Interviewer: The target is 8-oxo-dGTP diphosphatase from Micrococcales: MTNVAPQHSFERLDRRMAHHVAVGALIGPKGVLLAHRRSDLRYYPDCWDFPGGHIEDGETPAMALVRELSEEIGVTALVEGEAGLRILQDAESAEGLVLDLWAIFDWVGSVANHAPEEHDDVRWFDLAAVQSVQLAHPMYRDFIAGLLSPGHR

The starting minibinder is: QDSPVEVRPEMESNAATKITLTDKKSGDIVIIDASVDDDGNGSVKIESTPNPTIDVLEAYAELKNGLNIFFVKFKAPDGSRTEITLTRPKQ

Designer: All the structures and binding effects we discuss are computed, not measured.

Interviewer: What does Ala34→Met do in the binder's third strand?

Designer: It comes out behind in the prediction. Neither side chain makes lasting contact with the target, yet the binder settles a little differently. The contacts don't explain the loss, and the starting design remains our template.

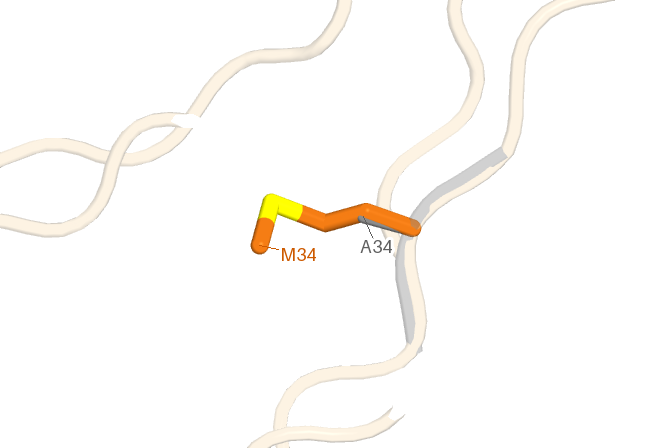
Ala34→Met, with the old binder overlaid on the new pose; close-ups show old side chains in gray, new ones in orange and any nearby target residues in blue. Only one of the repeated predictions is pictured each time, with dashes for its possible hydrogen bonds; a bond that most other predictions lack is treated as absent in the text.

Interviewer: And Glu12→Leu, in the first strand?

Designer: That is predicted to be beneficial, and it becomes the template. Glutamate had no stable partner, while leucine just grazes the target's His152. Binder Leu67 and Ile84 lose contact with target Glu82 and Met139, respectively. Removing a negative charge near an acidic target may help, but the contacts give no clear reason.

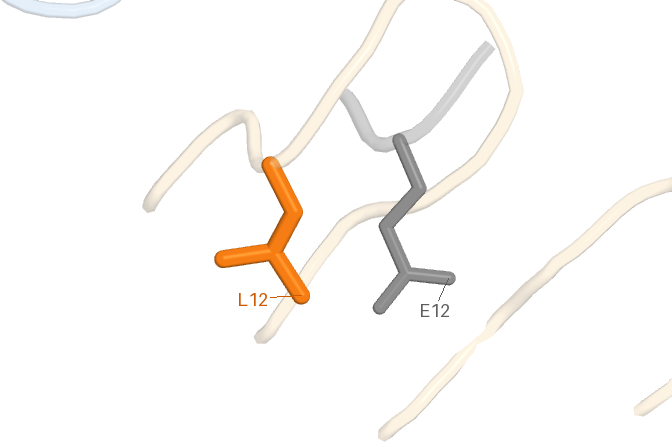
Glu12→Leu, with no target residue near enough to draw.

Interviewer: How does Arg81→Tyr fare, in the seventh strand?

Designer: It underperforms badly in silico. Both residues hydrogen-bond through their backbone to the target's Asp90, so those bonds can't account for it. Arginine's positive charge may suit that acidic neighbor, although no salt bridge appears.

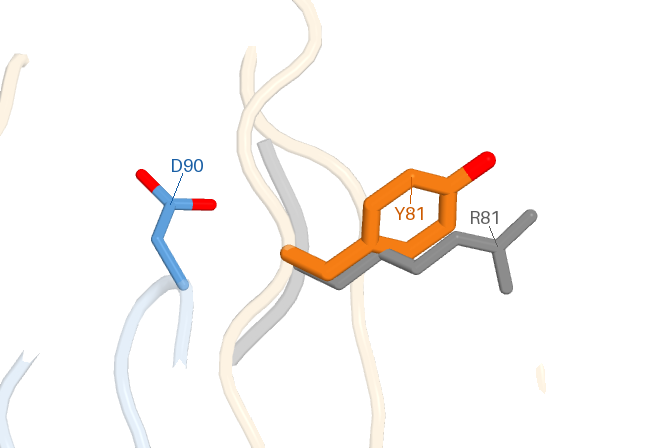
Arg81→Tyr beside target Asp90.

Interviewer: What about Met11→Phe, in the first strand?

Designer: It is predicted to be neutral. Methionine only brushes the target's Gly146, whereas the ring rests against both Gly146 and Phe143 in a target helix. Binder Leu67 also regains target Glu82. The added contact brings no computed advantage, so methionine stays.

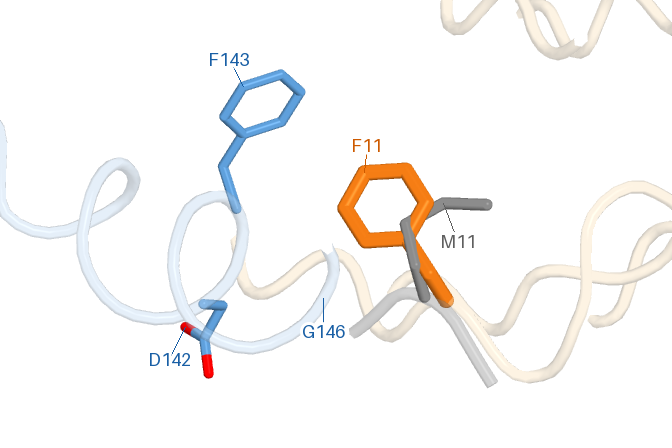
Met11→Phe with target Asp142, Phe143 and Gly146.

Interviewer: And Ser13→Leu, two residues along?

Designer: This candidate comes out ahead in the prediction and becomes the template. Serine's faint contact with target His152 disappears, and leucine finds no lasting partner. However, binder Met11 now meets target Phe143, so the benefit may be indirect, through how this strand lies against the helix.

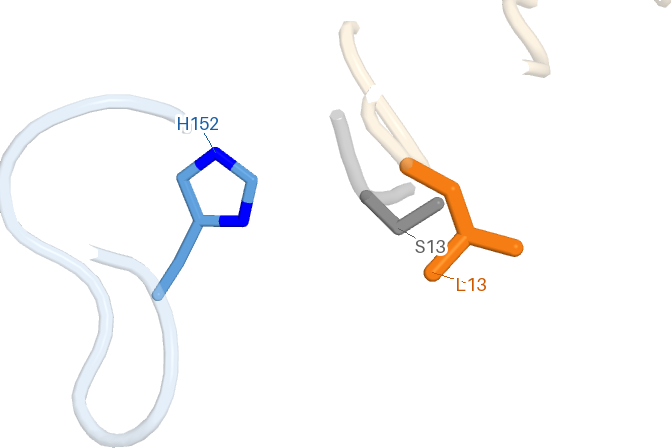
Ser13→Leu near target His152.

Interviewer: What happens with Leu86→Lys, in the seventh strand?

Designer: The predicted effect is strongly negative. Leucine lay against the target's Leu85. Lysine instead forms a salt bridge with target Asp106, and the binder docks in a different arrangement. A charge is probably unwelcome on the original hydrophobic patch, and the new ion pair doesn't compensate.

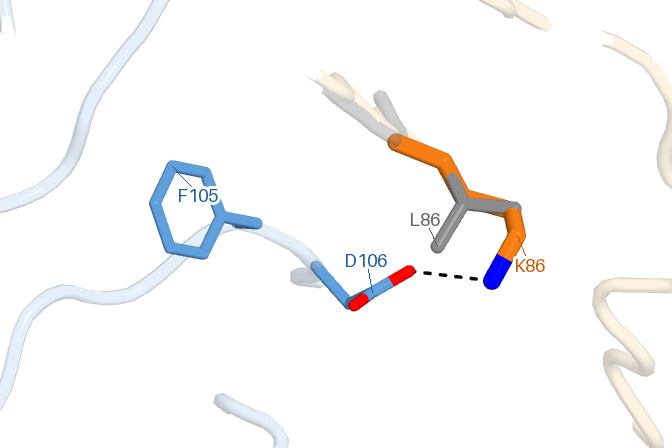
Leu86→Lys with target Phe105 and Asp106, the old binder overlaid on the new pose.

Interviewer: Does Val7→Thr matter, in the first strand?

Designer: It makes little difference in silico, so valine stays. Both side chains lightly touch the target's Met139. Threonine has nearly valine's branched shape, which may be enough for such a glancing contact.

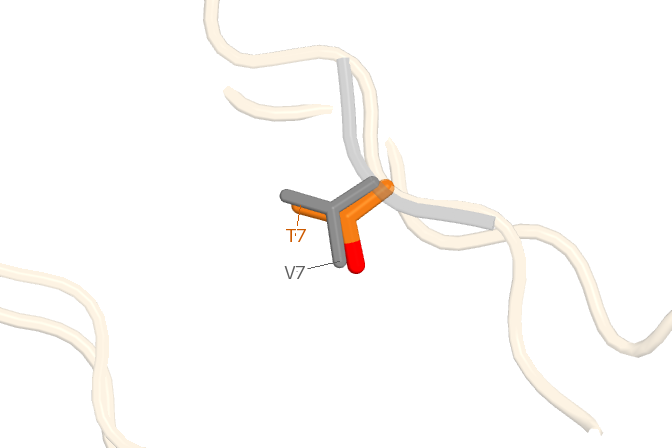
Val7→Thr, with no target residue in drawing range.

Interviewer: What about Leu86→Phe?

Designer: It comes out level in the prediction, and the template keeps leucine. The ring retains target Leu85 and also reaches Met139. Binder Ile84 regains Met139 and binder Arg88 hydrogen-bonds to the backbone of target Gly84, but binder Met11 loses Phe143. Taken with lysine, this suggests that hydrophobic character matters more here than exact size.

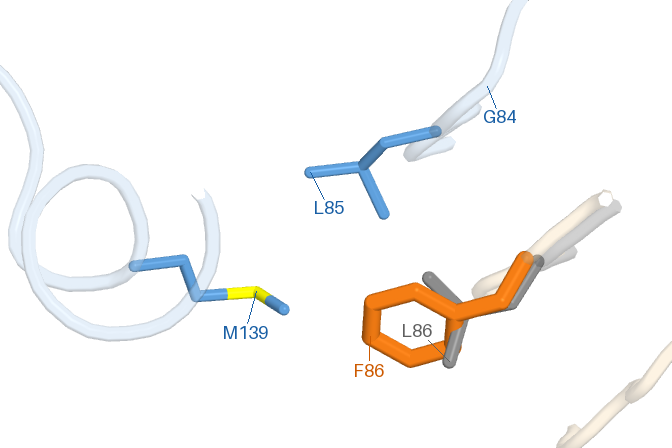
Leu86→Phe with target Gly84, Leu85 and Met139.

Interviewer: And Thr82→Leu, in the same strand?

Designer: That is predicted to be highly deleterious. Threonine skims the target's Ile87, Leu88 and Gln89, while leucine skims only Leu88. The binder moves, and its Met11 parts from target Phe143. The larger side chain may fit poorly where the two proteins' strands meet.

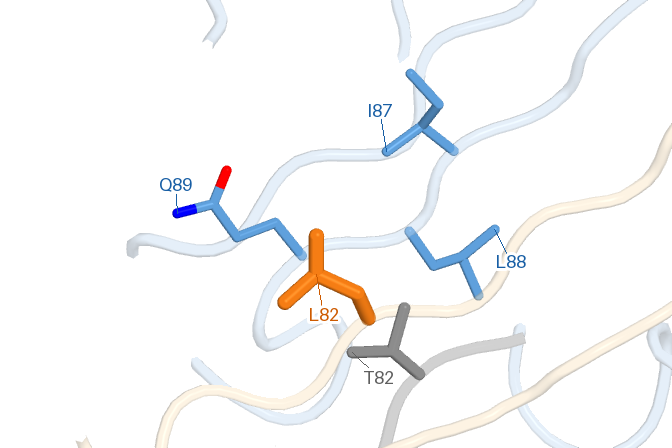
Thr82→Leu facing target Ile87, Leu88 and Gln89.

Interviewer: How about Arg88→Met, further along that strand?

Designer: The predicted effect is neutral, and arginine stays. Neither residue engages the target consistently, though binder Met11 gains a closer fit with target Gly146. The charge at this position seems dispensable.

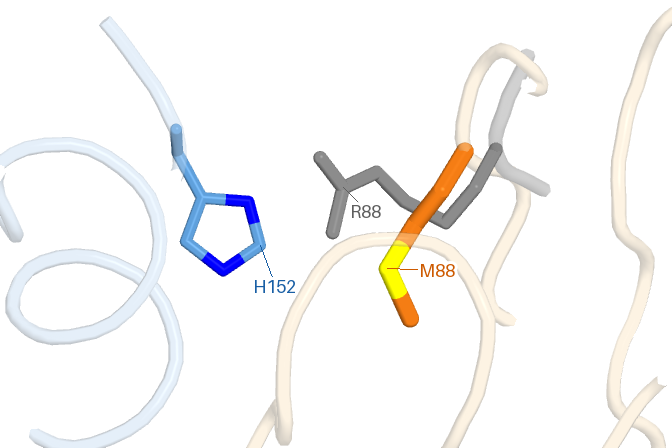
Arg88→Met near target His152.

Interviewer: What does Thr82→Tyr do?

Designer: It falls far behind in the prediction. Tyrosine trades threonine's light contacts for packing and a hydrogen bond with target Gln89, but the binder is displaced. Its Pro9 leaves target Met139, and its Glu6 approaches the like-charged target Asp142. As with leucine, I infer that bulk here disturbs the wider fit.

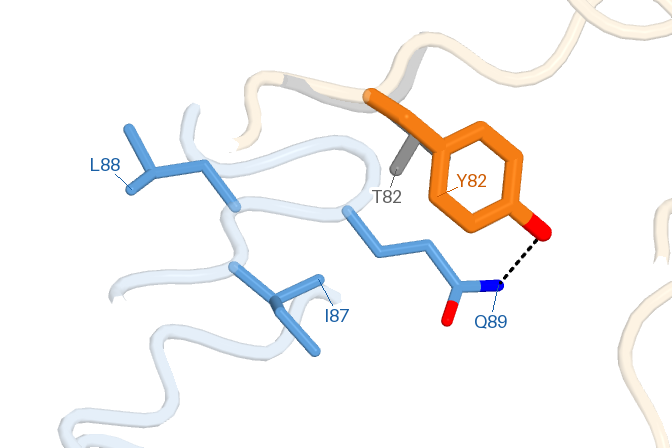
Thr82→Tyr facing target Ile87, Leu88 and Gln89.

Interviewer: And the neighboring replacement, Glu83→Ile?

Designer: It underperforms in silico by a wide margin. Isoleucine preserves glutamate's backbone hydrogen bond and packing with the target's Leu88. Yet the binder repositions: its Arg8 loses both packing and a salt bridge with target Asp142, and its Met11 loses Phe143. The cost seems to arise at the helix, away from the replacement.

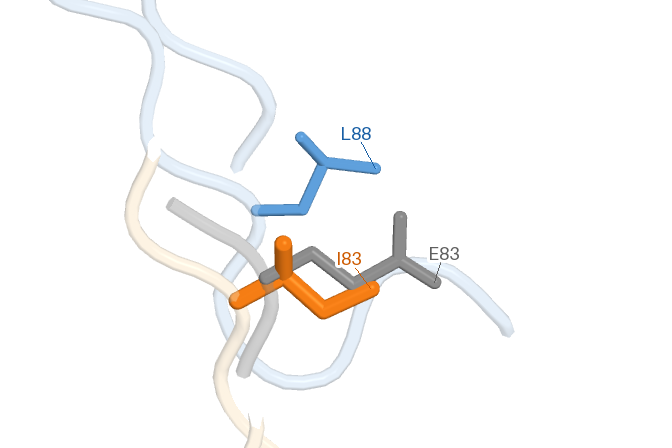
Glu83→Ile beside target Leu88.

Interviewer: What about Glu83→Asn?

Designer: The predicted effect is negative, though less severely. Asparagine gives up target Leu88 and pairs its backbone with Asp90 instead, in another docking arrangement. Both replacements shorten the side chain and remove its charge, so either feature might help hold the template in place.

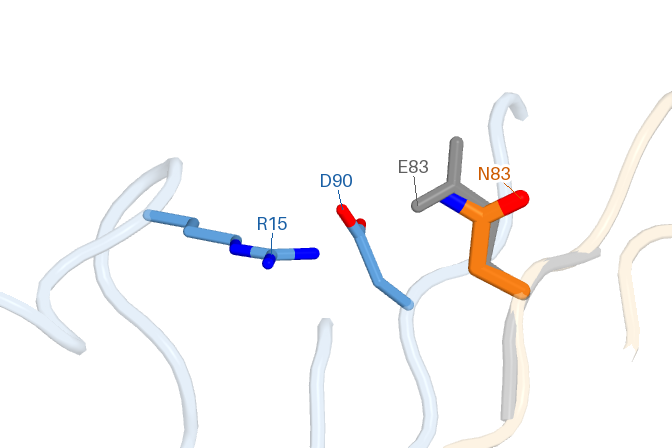
Glu83→Asn with target Arg15 and Asp90, the old binder overlaid on the new pose.

Interviewer: How does Asn14→His do, in the loop after the first strand?

Designer: It ties with the template in the prediction and isn't kept. Asparagine's hydrogen bond to target His152 gives way to a faint touch, and binder Met11 loses target Phe143. Neither contact appears essential on its own.

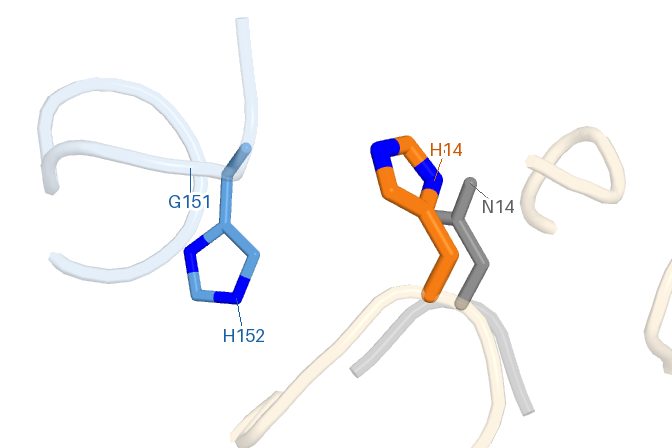
Asn14→His near target Gly151 and His152.

Interviewer: And Pro9→Leu, within the first strand?

Designer: It greatly outperforms the template in silico and replaces it. Proline rested on the target's Met139. Leucine keeps that contact, adds Asp142 and hydrogen-bonds to it through the backbone. Proline has no amide hydrogen to donate, so freeing that group plausibly contributes. Binder Met11 also gains target Gly146, binder Ile84 regains Met139, and binder Leu86 switches from target Leu85 to Phe143, suggesting a snugger fit around the helix.

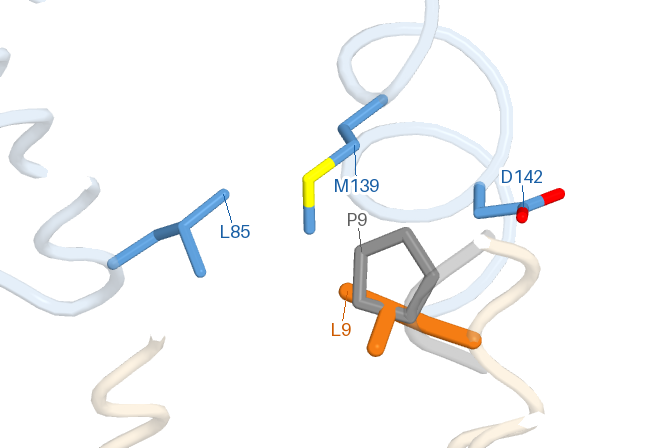
Pro9→Leu with target Leu85, Met139 and Asp142.

Interviewer: What about Val7→Pro, in that same strand?

Designer: It is predicted to be severely deleterious. Valine sits against target Met139, while proline loses touch and the binder slides. Its Arg8 loses the salt bridge to Asp142, and its Leu9 leaves Met139. New contacts from binder Leu13, Thr82 and Leu86 to target Met139, Gln89 and Leu85, respectively, don't make up for that. Since threonine was tolerated, proline's backbone constraint is the likely cause.

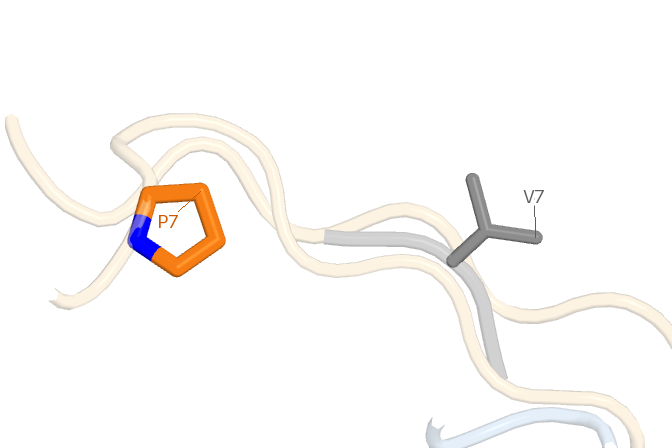
Val7→Pro, the old binder overlaid on the new pose, with no target residue near enough to draw.

Interviewer: And Gln1→Trp, at the binder's N-terminus?

Designer: It is predicted to be neutral, so glutamine stays. Glutamine leans on target Tyr44. Tryptophan makes a backbone hydrogen bond there, hydrogen-bonds to Gln89, and nestles among target Ile87, Gln89, Leu97, His137 and Pro138. The binder adjusts, and its Met11 gains a backbone hydrogen bond to target His152. Ordering a flexible end might cost as much as these contacts provide.

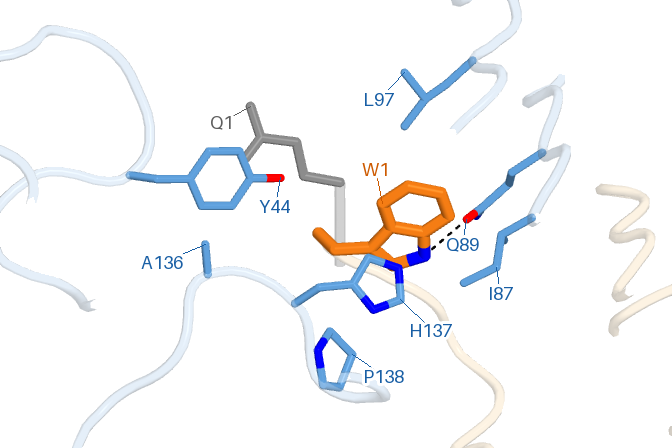
Gln1→Trp among target Tyr44, Ile87, Gln89, Leu97, Ala136, His137 and Pro138.

Interviewer: Which design is best overall?

Designer: The Pro9→Leu/Glu12→Leu/Ser13→Leu design, which comes out far ahead of the start in the prediction, with a confidently modelled interface. Its sequence is: QDSPVEVRLEMLLNAATKITLTDKKSGDIVIIDASVDDDGNGSVKIESTPNPTIDVLEAYAELKNGLNIFFVKFKAPDGSRTEITLTRPKQ

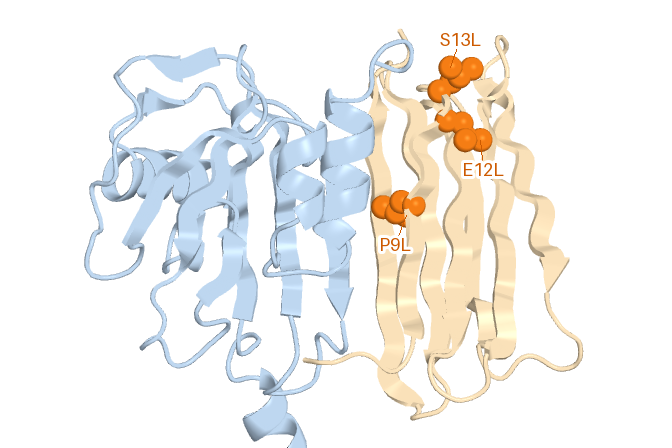
The final complex, with the target pale blue, the binder pale orange and the replaced side chains as orange spheres.

Interviewer: So what does this target want from a binder?

Designer: The predictions favor two things together. One is backbone pairing, with binder Arg81, Glu83, Thr85 and Thr87 bonding to target Asp90, Leu88, Arg86 and Gly84, respectively. Along that strand, they prefer arginine at 81, a small residue like threonine at 82 and glutamate at 83.

The other is cover for the target's helix. Binder Val7, Leu9 and Ile84 meet Met139, while binder Met11 and Leu86 meet Phe143, all with hydrophobic side chains. Target Asp142 takes a salt bridge from binder Arg8 and a hydrogen bond from the backbone at 9. Leucines at binder positions 12 and 13 are also favored, for less obvious reasons.

The predictions argue against proline at binder positions 7 and 9, methionine at 34, bulk at 82 and lysine at 86. Extra contacts alone don't ensure better predicted binding, especially when they move the binder away from its fit across strand and helix.